Nanobody substitutions against a Bacillales DUF2442 protein

The target was a DUF2442 domain-containing protein from Bacillales, possibly a single domain of it. Its site comprised a helix and the neighbouring loops and strands.

Target sequence: MREILKARPLPILDGWLICEFDNGEKRLVDIKPSMEGVLEKLHNPEEFKKVYIDKDAGTVAWPEDLHIDPDTLYSRGIEIKEVEILSKSYNELKQSDEWKDIV

Starting nanobody: QLQLVESGGGLVQAGGSMRLSCAASGSIANDIVGWHRQAPGKQRELVAAIYKSLAGADDSVKGRFTISRDNTKNTVYLQMNSLKVEDTAVYYCARVDLDEGLKEYWGQGTQVTVSS

Co-folded model of the target and the binder:
């Protein structure tokens, strides 16, 4: 029912995504409960960071067609305004290239 | 149980400065800490947040308010400069516990009143 339009790893929380849903909401989602079976490799940050949006499935995916149900992520998702502000600040520092050792 | 105690509030003239403190009864070095405020008849709003050396402030106070921390004292500060009457509110600190599913814990609040 829900579709995920955008997603990226949270820079301050390993195994978490910030997801923008088709209803305009942004929610923070802990992916770690889903990291079992074929998804166990996502415990590795180098694999986790490869997340992208599969537009046909309307959800997050990882290479080799690994998907998670978008309604599961919506229902698990939470909003923490502090994390949103900090993620914005992190992204601004990353784009400036002036400081490289934050977090 | 870890407790948060805000202090430093009071009466200040518009254009003035004030520093709020949020003292924790134990380590908050690994927590996200935020300052929120609630003016009469309004919803509580986030003002600024800090995690380790990463800090951010809401656009409404950016450039005027600065959040900082001193882990040796388990204390987080909110430096408020160029205060305006509309900054009048009860200010609360909160911590987000990263190890306990992002549960939030709140202090009791400190009143800031900005007079014209």
């Amino acid at each position: 029912m829900r579709e995920i339009l955008k997603a990226r790893p949270l820079p301050i929380l390993d195994g978490w995504l910030i997801c923008e849903f088709d209803n305009g909401e942004k929610r923070l989602v802990d992916i770690k409960p889903s990291m079992e079976g074929v998804l166990e490799k996502l415990h590795n940050p180098e694999e986790f960071k490869k997340v992208y949006i599969d537009k046909d499935a309307g959800t997050v995916a990882w290479p080799e067609d690994l998907h998670i149900d978008p309604d599961t992520l919506y229902s698990r998702g939470i909003e923490i305004k502090e994390v949103e502000i900090l993620s914005k600040s992190y992204n601004e520092l990353k784009q400036s290239d002036e400081w490289k050792d934050i977090v | 149980q870890l407790q948060l105690v805000e202090s430093g509030g009071g009466l200040v003239q518009a254009g003035g400065s004030m520093r709020l403190s949020c003292a924790a009864s134990g380590s908050i070095a690994n927590d996200i800490v935020g300052w929120h405020r609630q003016a009469p008849g309004k919803q509580r709003e986030l003002v600024a947040a800090i995690y380790k050396s990463l800090a951010g402030a809401d656009d409404s106070v950016k450039g005027r308010f600065t959040i900082s921390r001193d882990n040796t004292k388990n204390t987080v500060y909110l430096q408020m400069n160029s205060l305006k009457v509309e900054d009048t509110a009860v200010y609360y600190c909160a911590r987000v516990d990263l190890d306990e599913g992002l549960k939030e814990y709140w202090g009791q609040g400190t009143q800031v009143t900005v007079s014209s």

All structures and binding outcomes here were predicted by computer, and none was measured experimentally. Numbering runs sequentially along each chain rather than following an antibody scheme.

In the starting model, the nanobody's Ile32, Leu46, Ala49 and Leu54 lay along the target helix between Lys81 and Tyr90. His36 hydrogen-bonded to target Glu82, and the Ala55 backbone to target Ser89. Tyr51 and the CDR3 loop met target Ile12, Leu13, Trp16, Ile78 and Ile80. Each mutant was compared with the template, meaning the best design up to that point.

1. S53R and D58G, both in CDR2, scored far below the starting template. Ser53 had only grazed target Ile102 and Val103, and Asp58 target Ile85. The mutant could not be placed reliably on the target, and such light contacts did not explain so large a loss.

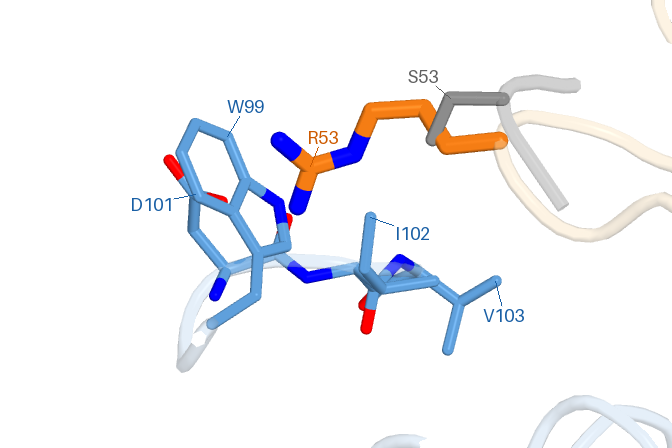
S53R laid onto the template's pose near target Asp101, Ile102 and Val103, with the old side chain gray, the new one orange and target residues blue. Each close-up shows one of several predicted models, with close polar atoms joined by dashes; some don't hold up in repeat predictions, and the text doesn't count them.

2. L54I in CDR2 with E104R in CDR3 came out about level with the template, which was retained. Arg104 replaced a like-charge approach to target Glu82 with a salt bridge. Ile54 kept target Leu86 and Tyr90 and reached Ile12, but gave up Ser89 and Ile102. The two effects may have cancelled, or both may have been small.

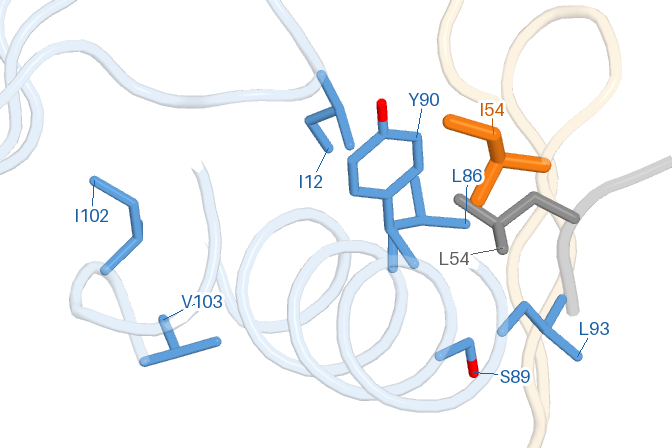
L54I among target Ile12, Leu86, Ser89, Tyr90 and Ile102.

3. The mutant with S53G in CDR2 and V96I in CDR3 was predicted to bind better and became the template. Gly53 made no lasting target contact, and Ile96 only brushed target Ile80 and Glu82, whereas valine had rested against Ile80. Elsewhere, Tyr51 gained target Leu13, while Ile32 lost target Leu86 and Leu102 lost target Ile80. These mixed changes offered no clear reason for the gain.

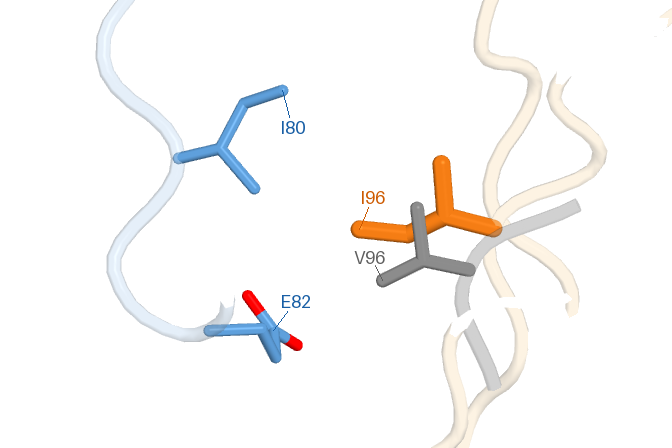
V96I beside target Ile80 and Glu82.

4. Y51W and L54Y in CDR2 were together expected to hurt binding. Position 51 moved from target Leu13 to Ile12, and Tyr54 kept target Tyr90 but exchanged Leu86 and Ser89 for Leu93. The larger rings may have fitted this surface less closely, although their effects could not be separated.

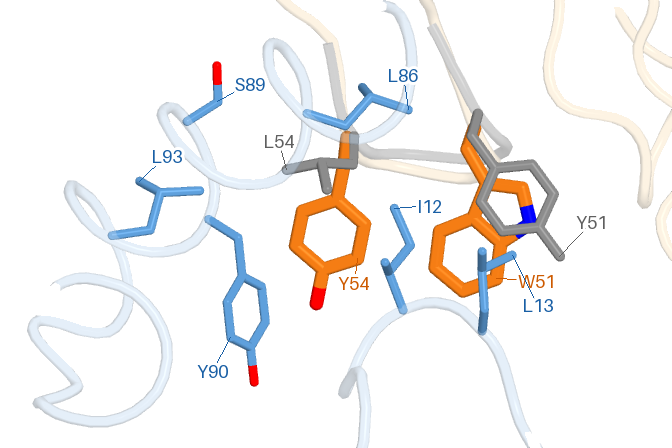
L54Y and Y51W with target Ile12, Leu13, Leu86, Tyr90 and Leu93.

5. With I32R in CDR1 and A49I in CDR2, the nanobody was expected to be a far weaker binder. Both original residues had lain against target Glu82, and Ala49 also against Leu86. No dependable pose emerged. Arginine could in principle pair with Glu82, but either enlarged side chain may have crowded the helix.

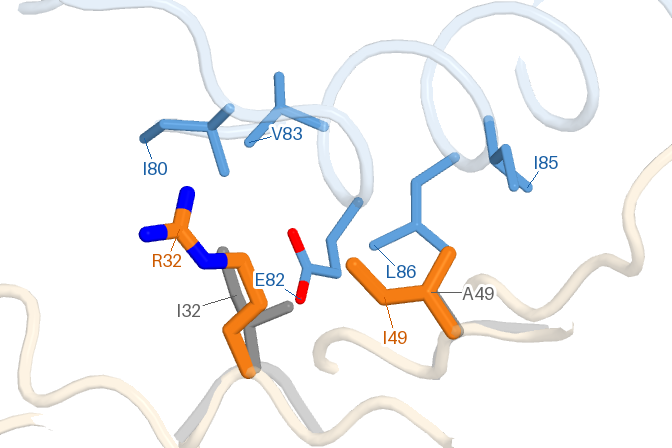
I32R and A49I laid onto the template's pose near target Glu82, Ile85 and Leu86.

6. Y51F and A57Y in CDR2, combined with L102G in CDR3, came out ahead in the prediction, and all three were carried forward. Phe51 held target Leu13 without the hydroxyl, and Tyr57 lightly touched target Ile85 and Ser89. Gly102 gave up leucine's packing against target Trp16 and Ile78. Meanwhile, binder Ala49, Ile96 and Leu98 gained target Ile85, Ile80 and Trp16, respectively. Removing bulk at 102 may have let these residues settle closer, but no single substitution could be credited.

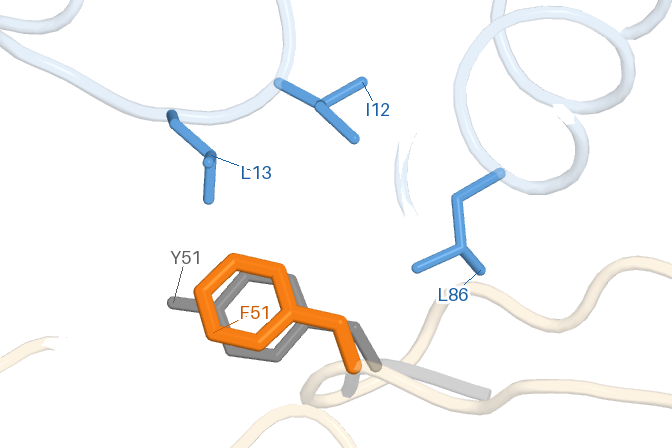
Y51F next to target Ile12, Leu13 and Leu86.

7. I32H in CDR1 with L54Q in CDR2 was predicted to bind far worse. Ile32 had contacted target Leu13 and Glu82, and Leu54 a largely hydrophobic patch including target Ile12, Leu86 and Tyr90. The mutant adopted a different pose, with His32 against target Leu10 and Gln54 hydrogen-bonded to target Trp16 and Lys32. Polar side chains probably suited the original site poorly.

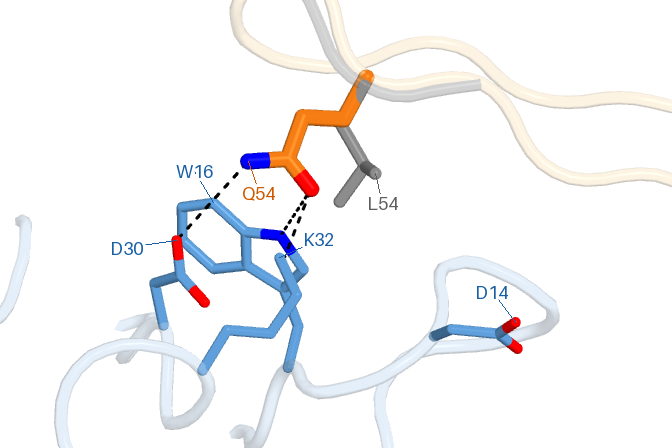
L54Q near target Trp16 and Lys32, with the template laid onto the mutant's pose.

8. Y57F in CDR2 and L98S in CDR3 scored about the same as the template and were not kept. Phe57 still only skimmed target Ile85. Ser98 preserved contact with target Leu13 and Trp16 and added backbone hydrogen bonds to Trp16 and Lys32, while binder Asp99 formed a salt bridge with that lysine. The new polar contacts may have offset the smaller hydrophobic surface.

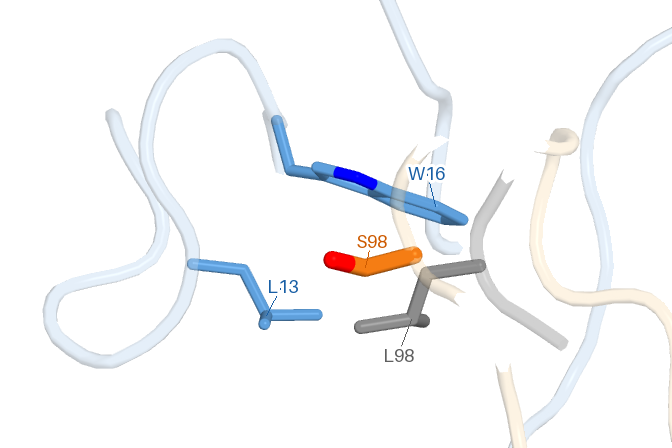
L98S beside target Leu13 and Trp16.

9. G56T in CDR2 and I96K in CDR3 came out far behind in the prediction. Gly56 had lightly touched target Ile85, Leu86 and Ser89, and Ile96 had rested on target Ile80 and Glu82. The mutant had no trustworthy pose, so crowding at 56 and an unwelcome charge beside Ile80 both remained possible causes.

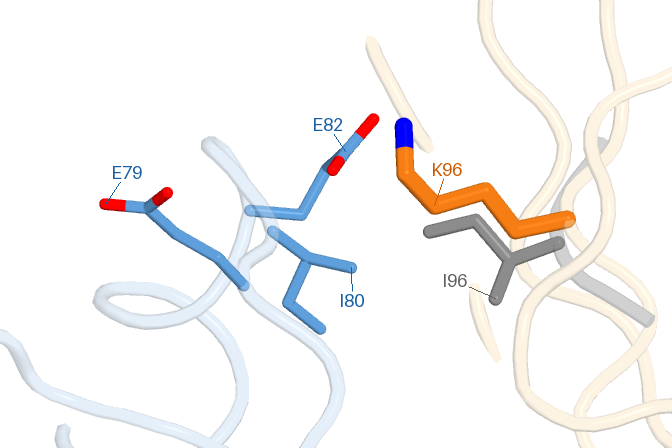
I96K with target Glu79, Ile80 and Glu82.

10. The mutant carrying I50V and F51V in CDR2 and G102W in CDR3 scored far below the template. Position 50 stayed in marginal contact with target Leu86, while Val51 left target Leu13 for Ile12 and Leu86. Trp102 spread across a hydrophobic patch including target Leu13, Trp16, Ile78 and Ile80, but the pose shifted and binder Leu98 lost Trp16. The large ring may have made its contacts at the expense of the overall fit.

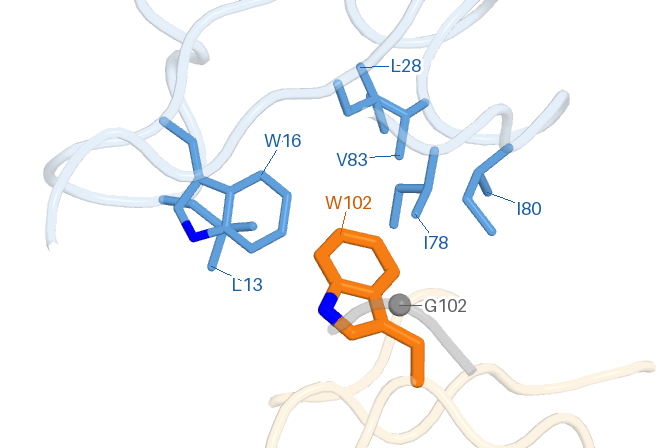
G102W among target Leu13, Trp16, Leu28, Ile78, Ile80 and Val83.

11. G56I in CDR2 together with I96W in CDR3 was expected to hurt binding greatly. Bulk was added where Gly56 had skirted the target helix and where Ile96 had met target Ile80 and Glu82. No convincing complex was obtained, suggesting that one or both positions lacked room.

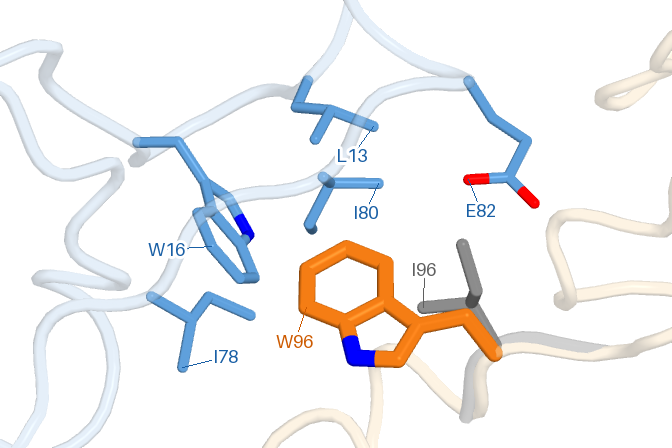
I96W laid onto the template's pose near target Leu13, Trp16, Ile80 and Glu82.

12. L54M in CDR2 and I96K in CDR3 gave a mutant predicted to bind much worse. Met54 retained target Ile12, Leu86 and Tyr90 but lost Ser89 and Ile102. Lys96 still lay against target Ile80 and formed a salt bridge with Glu82, and binder Glu104 no longer approached that acid. The cost of partly burying lysine, or poorer packing at 54, may have outweighed the improved charge pairing.

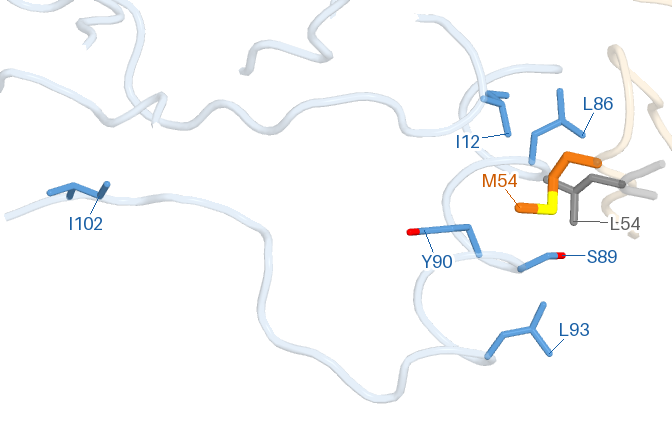
L54M among target Ile12, Leu86, Ser89, Tyr90 and Ile102.

13. With G56L in CDR2 and E104D in CDR3, the design was expected to be a much weaker binder. Its position on the target was uncertain. Aspartate conserved the negative charge that had faced target Glu82, so leucine in place of glycine beside the helix seemed the likelier cause.

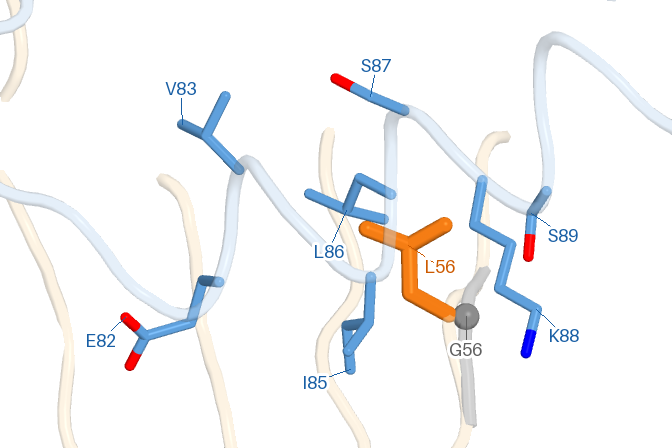
G56L laid onto the template's pose near target Ile85, Leu86 and Ser89.

14. G53S in CDR2 and E104R in CDR3 scored above the template, and this mutant replaced it. The restored Ser53 had no stable target contact, whereas Arg104 turned a like-charge approach to target Glu82 into a salt bridge. The charge reversal was the more plausible contributor, although it was never tested alone and had brought no net gain alongside L54I in mutant 2.

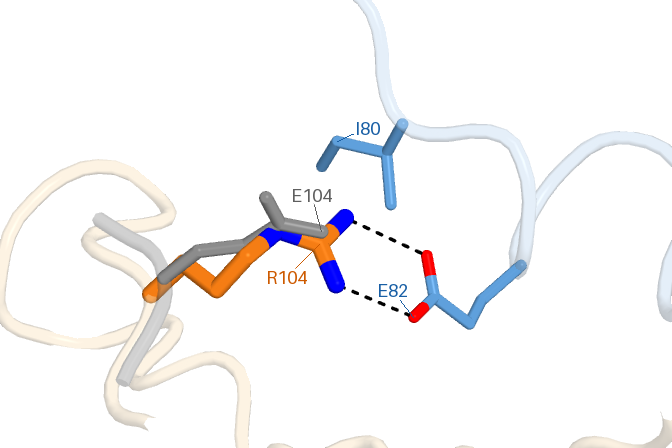
E104R beside target Ile80 and Glu82.

15. A49N in CDR2 with G102M in CDR3 fell far behind the new template in the prediction. Asn49 hydrogen-bonded to the backbone of target Glu82 but lost Ile85, and Met102 packed against target Trp16, Ile78 and Ile80. Binder Ile32 gained target Leu86, yet both Ile32 and Phe51 lost target Leu13, and Ile96 lost target Ile80. The larger side chains appeared to disturb the packing around them.

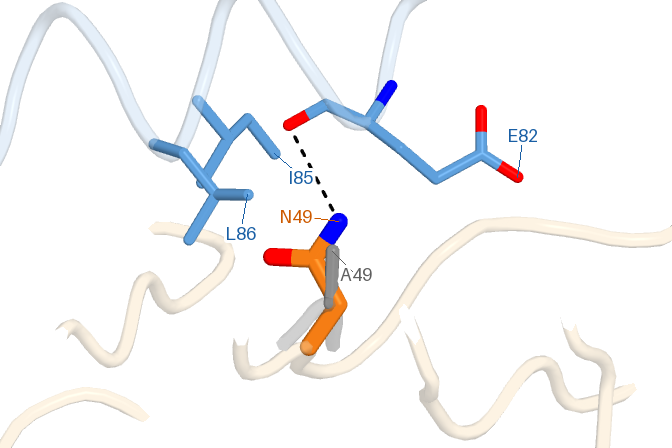
A49N with target Glu82, Ile85 and Leu86.

16. The combination of G56T in CDR2 with I96K and G102I in CDR3 was predicted to bind far worse. It repeated the substitutions of mutant 9 and added bulk where Gly102 had grazed target Trp16 and Ile78. Again, no reliable pose resulted. Because Lys96 had allowed a pose in mutant 12, the loss of Gly56 was a likely factor.

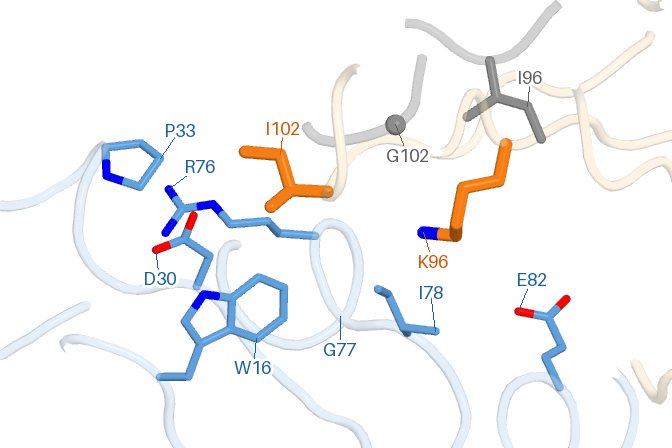
I96K and G102I with target Trp16, Asp30, Ile78 and Glu82.

17. G34R in CDR1 with A49S and I50V in CDR2 scored far below the template. Gly34 had lain just within reach of target Glu82, Ala49 had packed against target Glu82, Ile85 and Leu86, and Ile50 had brushed Leu86. The complex could not be modelled with confidence. Arginine may have lacked space, or serine may have been too polar for its surroundings.

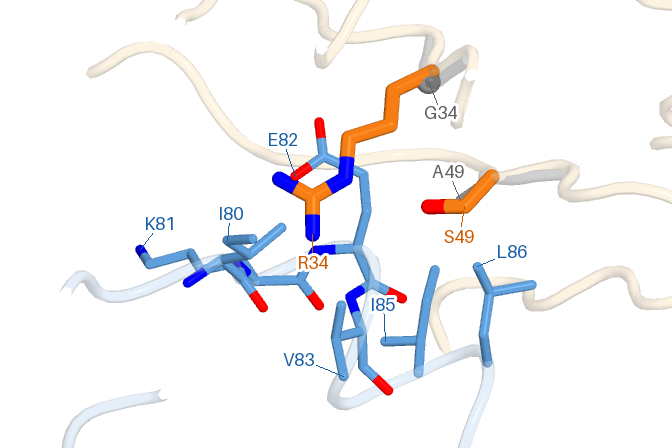
A49S and G34R laid onto the template's pose near target Glu82, Ile85 and Leu86.

The best design was mutant 14, which differed from the start by Y51F, A57Y, V96I, L102G and E104R. It was predicted to bind far better than the starting nanobody, and its interface was modelled with confidence.

Final nanobody: QLQLVESGGGLVQAGGSMRLSCAASGSIANDIVGWHRQAPGKQRELVAAIFKSLAGYDDSVKGRFTISRDNTKNTVYLQMNSLKVEDTAVYYCARIDLDEGGKRYWGQGTQVTVSS

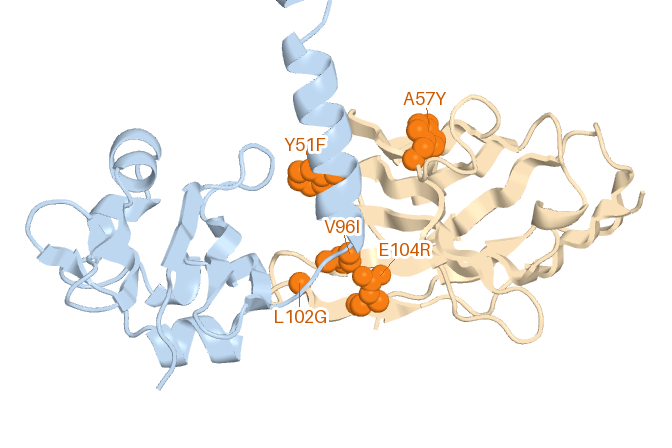
The final complex, with the target pale blue, the nanobody pale orange and the side chains that differ from the start as orange spheres.

Overall, the predictions favored closely fitting hydrophobic side chains around a few polar anchors. Binder Leu46, Ala49 and Leu54 covered the target helix, while Ile32, Phe51 and Leu98 gathered around target Leu13, and Ile96 met target Ile80. Target Glu82 received a hydrogen bond from His36 and a salt bridge from Arg104, and the Ala55 backbone bonded to target Ser89.

Because substitutions always came in groups, the preferences at single positions were inferences. The predictions favored medium aliphatic residues at binder positions 32, 54 and 96, phenylalanine at 51, a positive charge at 104, alanine at 49, and glycine at 56 and 102, while position 98 tolerated serine. They disfavored a side chain at 56, added bulk at 49 or 102, polar residues at 32 or 54, and lysine or tryptophan at 96. An extra hydrogen bond, salt bridge or hydrophobic contact was often not enough when existing packing was lost with it.